Scientist: The target is a nucleotidyltransferase from Actinomycetes, possibly one domain of it: MFQELLSLELPTADFVIAGSGPMLAHGIKPEIGDLDIVARGAAWKKAISLGEPVPAPLGYVEHVLFFSGNVEVLNGWFAYSVDELIEEADVFSGLNFSPLKRVLEWKTQLARKKDRADIEAIHRYLRTRT

The starting binder is a nanobody: QVQLQESGGGLVQPGGSLRLSCAASGSISDFPLLGWYRQPPGKQREWVATIMRRGKTNYADSVKGRFAISRDNAKNTVYLQMNDLKPEDTAVYYCNAADDSGQSWGQGTQVTVSS

Modelled complex:
């Protein structure tokens, strides 16, 4: 997934890895189903030059799917500001990742059944870091 | 899927207020994302406001500070309070409920802001 993302050559200053990607980067999850990329500006323009933007299930956003859905690039993220998510990002290996506290926040806001285990895992991880 | 029905549209003068309601046929608490969209005359549908299941909101820049989205889970209703209305707010307003599998749309309610 990360190699597939890198092959797109998206401007790294203009995207952030969201969804469960930060959990994978911290070693909290051993694997994830896809890599969710929230993009703006030049990164979004590059993504739509490489693939077809269509309406996403998320409502007001568009997305482009790459590599059979392994990498998803979106131009928005629920009720969050894309600029804010990028500005507050943690940097790992030259890539922007949403902080775990943000991952925890939107999983709690969504309150989906599938997010319960992830919420518990993030809480457990953060406790062991003190 | 859920059936959605908007109401509360109408004709209003610039600077006026309206409150839109969106009644759902099922529980709105089942949807992680609820929202309002609008289609101005001769333009594509555009996003207005979003509310997440636990109440986090966001707005299009053109309506920030003037519009407020809210939800009442007990009544299965989503609201849009629109204040300081402007002629450019004239549109058909649509309610939306979204989850991982897709979106449900209402039929729309007309809002006309005219002096």
């Amino acid at each position: 997934m990360f190699q597939e993302l890198l092959s797109l050559e998206l401007p790294t200053a203009d995207f952030v890895i969201a969804g469960s990607g930060p959990m994978l980067a911290h070693g909290i999850k051993p694997e994830i189903g896809d890599l969710d990329i929230v993009a703006r500006g030049a990164a979004w323009k590059k993504a739509i030059s490489l693939g077809e933007p269509v309406p996403a299930p998320l409502g007001y956003v568009e997305h482009v799917l790459f590599f059979s859905g392994n990498v998803e690039v979106l131009n928005g993220w629920f009720a969050y500001s894309v600029d804010e998510l990028i500005e507050e990002a943690d940097v790992f290996s030259g890539l922007n990742f949403s902080p775990l506290k943000r991952v925890l926040e939107w999983k709690t806001q969504l309150a989906r059944k599938k997010d319960r285990a992830d919420i518990e895992a993030i809480h457990r991880y953060l406790r062991t870091r003190t | 899927q859920v059936q959605l029905q908007e109401s509360g549209g109408g004709l209003v003068q610039p600077g006026g207020s309206l409150r839109l309601s969106c009644a759902a046929s099922g529980s709105i608490s089942d949807f992680p994302l609820l929202g309002w969209y609008r289609q101005p005359p001769g333009k594509q549908r555009e996003w207005v406001a979003t509310i997440m299941r636990r109440g986090k909101t966001n707005y299009a820049d053109s309506v920030k500070g003037r519009f407020a989205i809210s939800r009442d889970n007990a009544k299965n209703t989503v609201y849009l309070q629109m204040n300081d209305l402007k002629p450019e707010d004239t549109a058909v307003y649509y309610c939306n409920a979204a989850d991982d599998s897709g979106q449900s749309w209402g039929q729309g309610t007309q809002v006309t802001v005219s002096s």

How does it sit?

Colleague: These structures are modeled, so every effect on binding is a prediction. Numbering runs sequentially along each chain. The binder's CDR2 lies against target residues 78–80 and 109–111, while its framework Tyr37 and Trp47 meet target Tyr60. CDR1 adds nonpolar contacts, and CDR3 reaches target residues 56–59 and a basic patch.

Scientist: What about P32F+K56A+Q103L?

Colleague: Binder Pro32 touches target Leu110. Lys56 rests against target Ala79, Tyr80 and Gln109, and Gln103 hydrogen-bonds to the target backbone at Ala56 and Gly59. The variant is a far poorer predicted binder, with no reliable placement. Lost packing, lost hydrogen bonds or added bulk could each contribute.

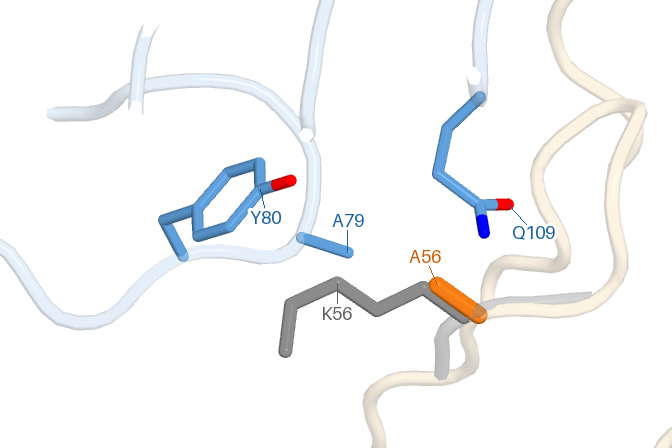
K56A beside target Ala79, Tyr80 and Gln109, with the old side chain gray, the new orange and the target blue. Only one of the repeated predictions is pictured each time, with dashes for its possible hydrogen bonds; the text follows the consensus of the predictions, so the two can differ.

Scientist: And L33Y+D100N+G102D?

Colleague: Binder Leu33 contacts target Leu58 and Phe78, Asp100 forms salt bridges with target Arg112 and Lys114, and Gly102 grazes target Pro57. This is a much poorer predicted binder, and its pose is uncertain. Neutralizing Asp100 may hurt, though the substitutions cannot be separated.

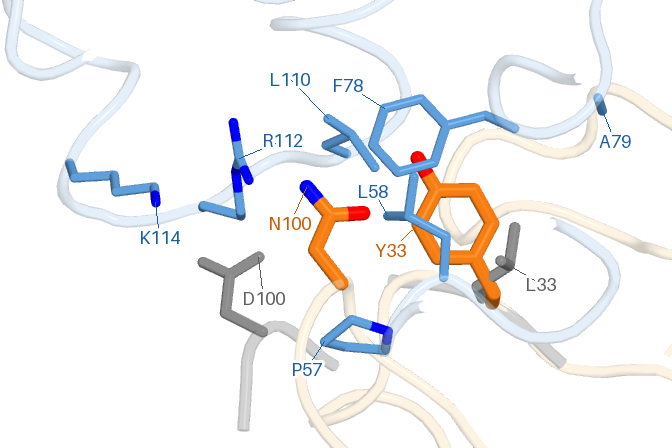
D100N and L33Y, overlaid on the earlier pose, near target Leu58, Phe78, Arg112 and Lys114.

Scientist: What does L33I do to that contact with target Leu58 and Phe78?

Colleague: Predicted binding is about the same, so the baseline stays. Ile33 keeps target Phe78 and trades Leu58 for Leu110, apparently an even exchange of hydrophobic contacts.

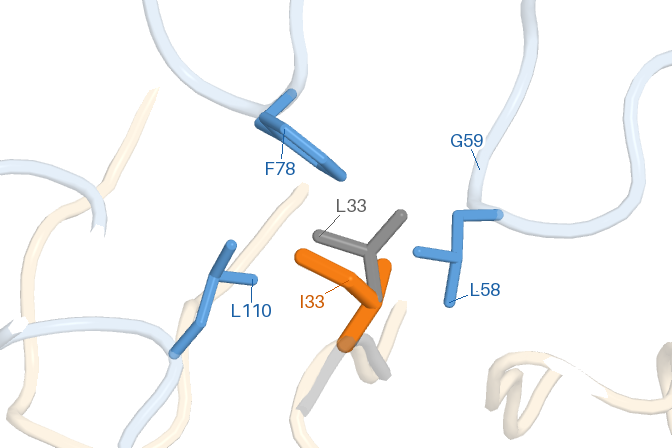
L33I among target Leu58, Phe78 and Leu110.

Scientist: How does P32I+T50Y+K56H fare?

Colleague: Alongside Pro32 and Lys56, it replaces binder Thr50, which skims target Tyr60 and Ala79. The result is a far poorer predicted binder without a dependable pose. Tyrosine might crowd the interface, or histidine might not reproduce lysine's packing.

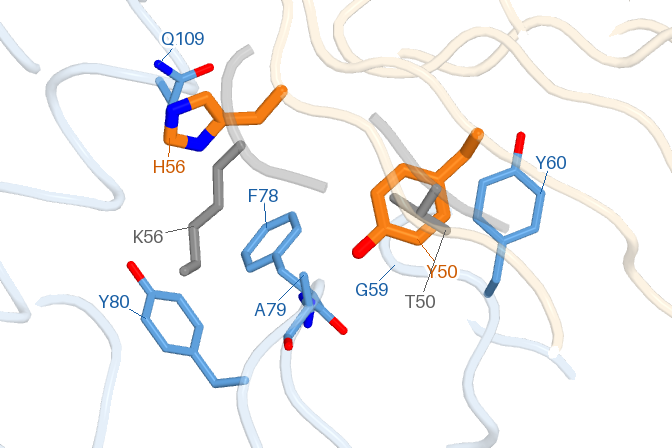
K56H and T50Y near target Tyr60, Ala79, Tyr80 and Gln109.

Scientist: What about P32F+R53K+D99I?

Colleague: Besides Pro32, this alters binder Arg53, which bonds to target Leu110's backbone and touches Ala111, and Asp99, which brushes target Pro57. It is a much poorer predicted binder. No trustworthy pose emerges to explain why.

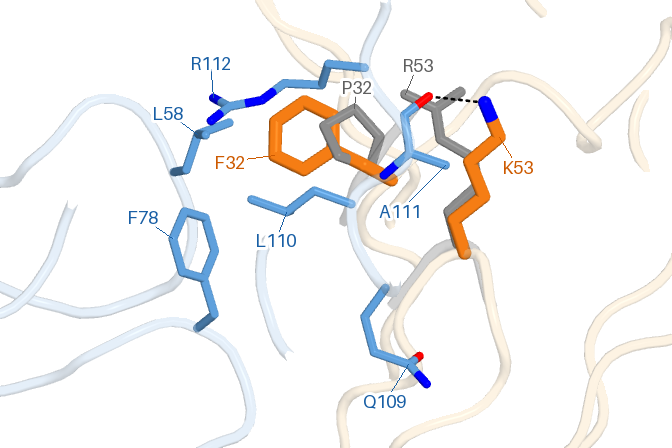
R53K and P32F near target Leu110, Ala111 and Arg112.

Scientist: And P32W+D100V+G102R, changing the proline against target Leu110, the salt-bridging aspartate and the glycine by target Pro57?

Colleague: That gives a far poorer predicted binder with no settled placement. Removing an acid and adding arginine plausibly suits the target's basic patch badly, and tryptophan may be too large.

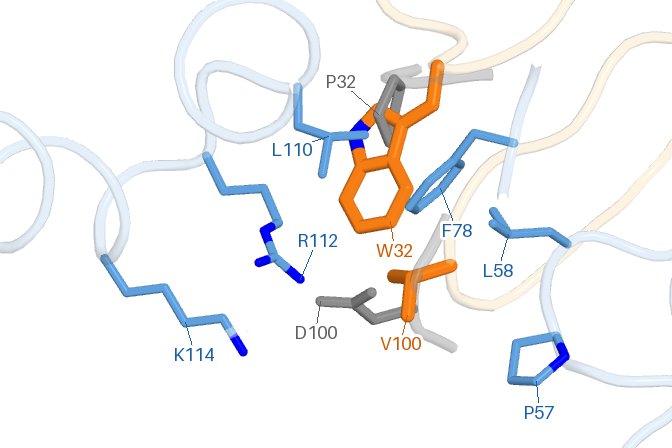
P32W and D100V near target Leu110, Arg112 and Lys114.

Scientist: What happens with M52L+R53V+R54L?

Colleague: Binder Met52 spans target Phe78, Ala79, Tyr80, Gln109 and Leu110. Arg53 meets target Leu110 and Ala111, and Arg54 pairs backbones with target Gln109. The variant is a much poorer predicted binder. Val53 and Leu54 both bond to that Gln109 backbone, but Leu52 retains only Ala79 and Gln109. Branched leucine may lack methionine's reach, though it isn't changed alone.

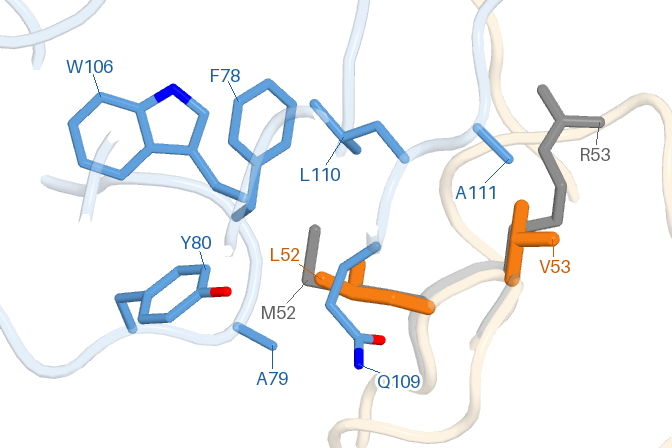
M52L and R53V near target Phe78, Tyr80, Gln109 and Leu110.

Scientist: And R54K alone, at that contact with target Gln109?

Colleague: It is neither a better nor a poorer predicted binder, and the baseline stands. Lys54 preserves the backbone pairing, which presumably doesn't require arginine.

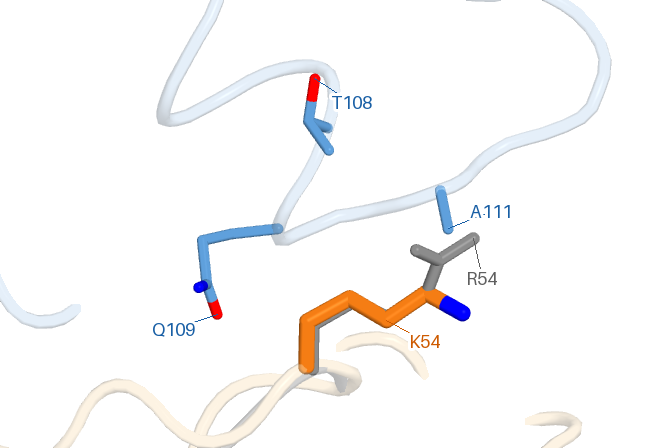
R54K beside target Thr108, Gln109 and Ala111.

Scientist: What about N58K?

Colleague: Binder Asn58 touches only target Ala79. The variant is a better predicted binder and becomes the baseline. Lys58 keeps that contact, lies against target Tyr80, and hydrogen-bonds to Tyr60 and the Tyr80 backbone. Its length probably brings a donor to partners asparagine cannot reach.

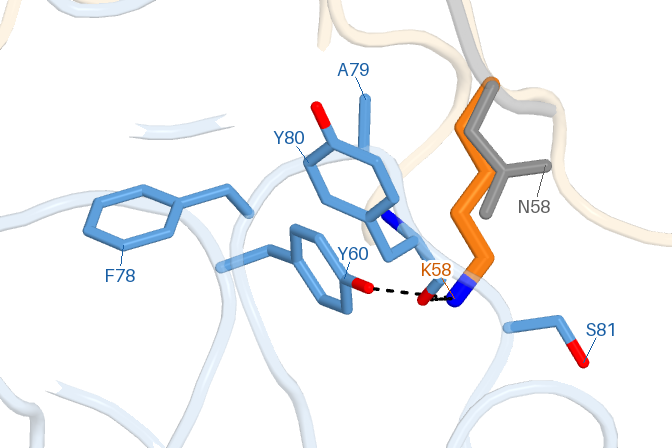
N58K near target Tyr60, Ala79 and Tyr80.

Scientist: From there, K58H+D99E+D100S?

Colleague: That replaces the new lysine, the salt-bridging Asp100, and Asp99, which lightly touches target Pro57 and Leu58. A far poorer predicted binder results, its placement unresolved. Giving up two sets of polar contacts is a plausible cause.

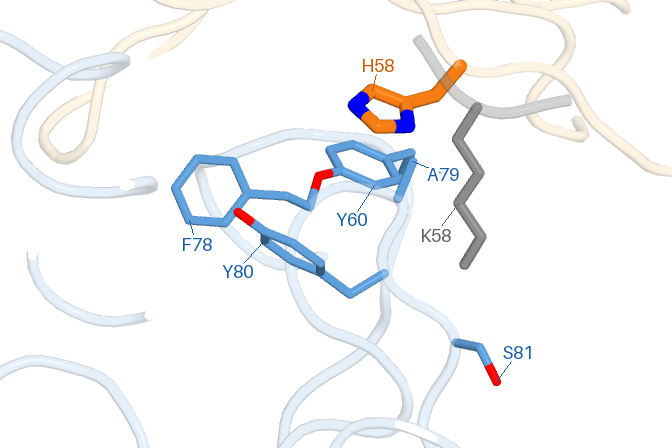
K58H near target Tyr60, Ala79 and Tyr80.

Scientist: How about M52N+K56Q+K58L?

Colleague: All three binder residues contact target Ala79 and Tyr80. This is a much poorer predicted binder. Asn52 bonds to target Phe78's backbone but packs only against Gln109, Gln56 keeps just Tyr80, and Leu58 touches target Tyr60 and Ala79 without hydrogen bonds. Thinner packing and lost bonds probably both matter.

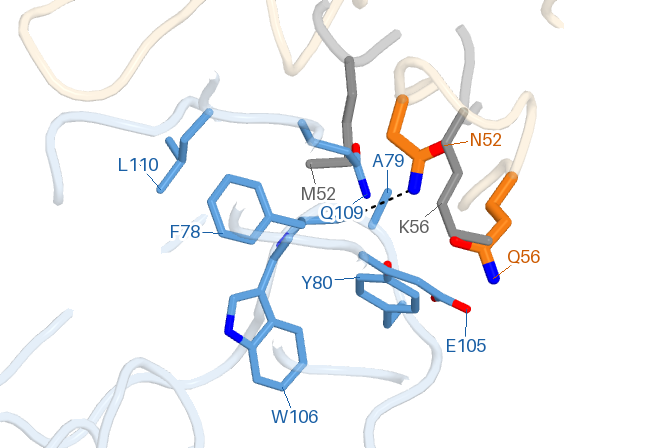
M52N and K56Q near target Phe78, Ala79, Tyr80 and Gln109.

Scientist: What does K56Q do by itself?

Colleague: Binder Lys56 lies along target Ala79, Tyr80 and Gln109, its backbone bonding to Gln109. Even this single substitution makes a far poorer predicted binder, with no reliable pose. Lysine's long aliphatic stem or its charge seems important, but which is unclear.

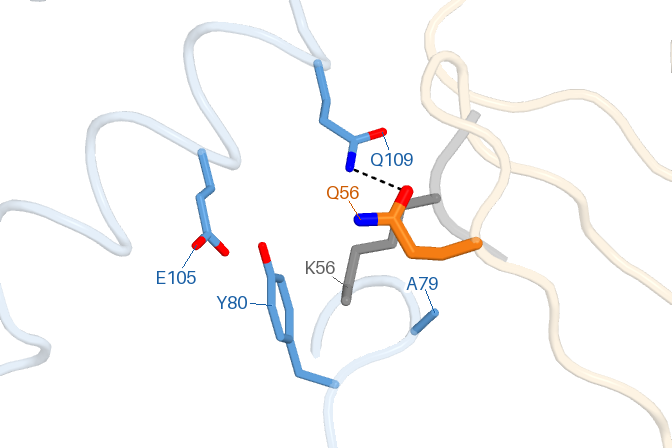
K56Q near target Ala79, Tyr80, Glu105 and Gln109.

Scientist: And R53N+R54L+T57S?

Colleague: The binder's two arginines lie along target residues 109–111, while Thr57 grazes target Ala79. The variant is a better predicted binder and takes over as baseline. Asn53 pairs backbones with target Gln109, Leu54 does too while packing against Thr108, and binder Met52 gains target Trp106. Ser57 remains marginal. Shedding positive charge near a basic region may help, but the earlier variant lacking both arginines fared badly, perhaps through losing Met52.

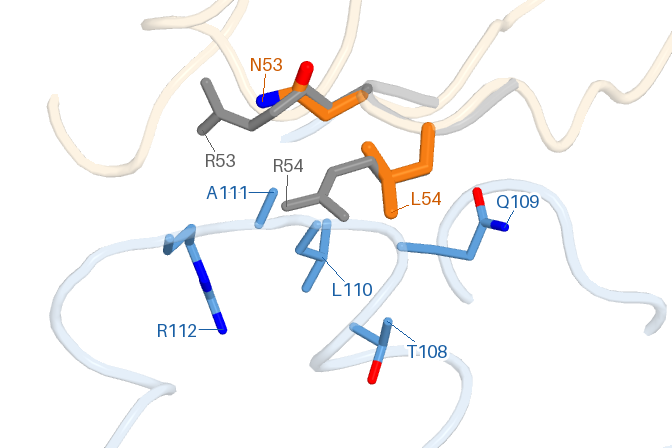
R54L and R53N along target Thr108, Gln109, Leu110 and Ala111.

Scientist: What about N53R+S57T+K58F?

Colleague: It reverses two of those substitutions and replaces the lysine bonded to target Tyr60 and Tyr80. That makes a much poorer predicted binder. Arg53 bonds to the target backbone and Lys56 gains a salt bridge to target Glu105, but Phe58 only packs, and binder Trp47 loses target Tyr60. Since Arg53 and Thr57 appear in earlier baselines, suspicion falls on phenylalanine, without proof.

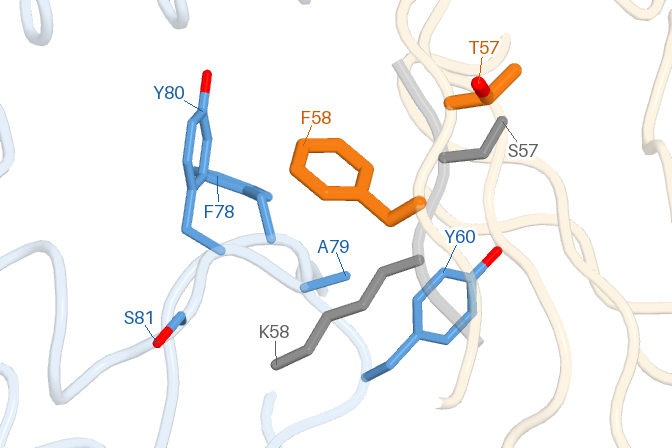
K58F and S57T near target Tyr60, Ala79 and Tyr80.

Scientist: And L33K, where leucine meets target Leu58 and Phe78?

Colleague: The variant is a far poorer predicted binder and cannot be placed reliably. Given that isoleucine is tolerated, burying a charge in this hydrophobic patch is the likely problem.

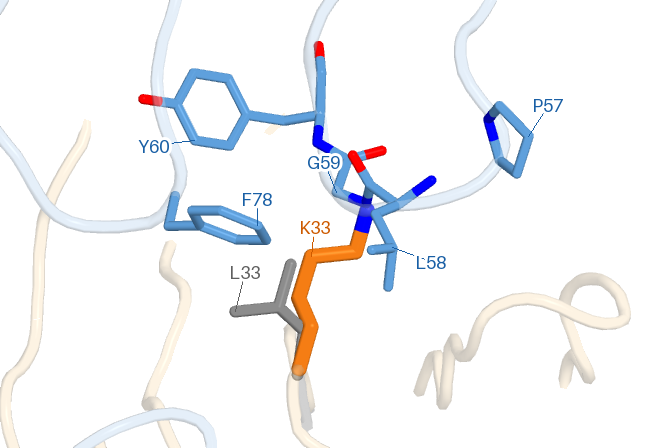
L33K, overlaid on the earlier pose, near target Leu58 and Phe78.

Scientist: What about I28L+L34A+S101Y?

Colleague: None of these binder residues steadily contacts the target. This is a better predicted binder and becomes the baseline. Tyr101 just brushes target Pro57, and the other two stay clear. Binder Asn53 gains a bond to target Leu110's backbone, while Lys58 loses its Tyr80 packing and Gln103 its bond to Pro57. The contacts don't explain the gain.

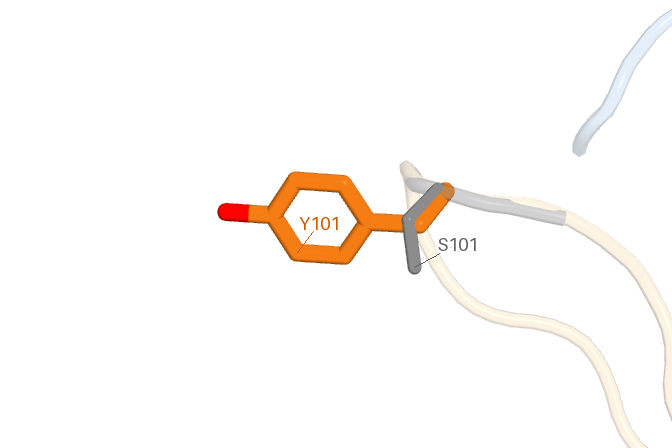
S101Y, with no target residue close enough to be drawn.

Scientist: Which design is best overall?

Colleague: That last one, carrying I28L+L34A+R53N+R54L+T57S+N58K+S101Y. It is a far better predicted binder than the start, with a confidently modeled interface: QVQLQESGGGLVQPGGSLRLSCAASGSLSDFPLAGWYRQPPGKQREWVATIMNLGKSKYADSVKGRFAISRDNAKNTVYLQMNDLKPEDTAVYYCNAADDYGQSWGQGTQVTVSS

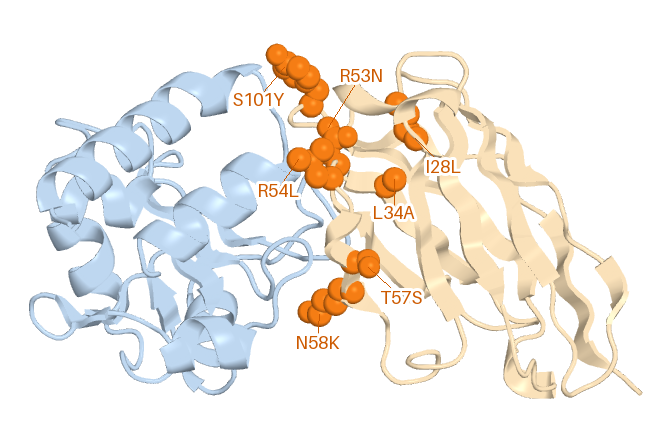
The final complex, target pale blue and binder pale orange, with side chains that differ from the start as orange spheres.

Scientist: So what does this target want?

Colleague: The predictions favor a CDR2 with flexible, nonpolar Met52 between target Phe78 and Leu110, flanked by Lys56 against target Tyr80 and Lys58 donating hydrogen bonds to Tyr60 and the Tyr80 backbone. Binder residues 53–56 hold target Gln109 largely through their backbone, and asparagine and leucine suit positions 53 and 54. Binder position 33 favors an aliphatic side chain, while aromatic Tyr37 and Trp47 cover target Tyr60.

Avoid lysine at 33 and glutamine at 56, each costly alone in the models. Keeping Pro32, Met52 and Lys58, plus acidic Asp100 opposite target Arg112 and Lys114, also looks prudent, though the evidence against replacing them comes only from combined substitutions.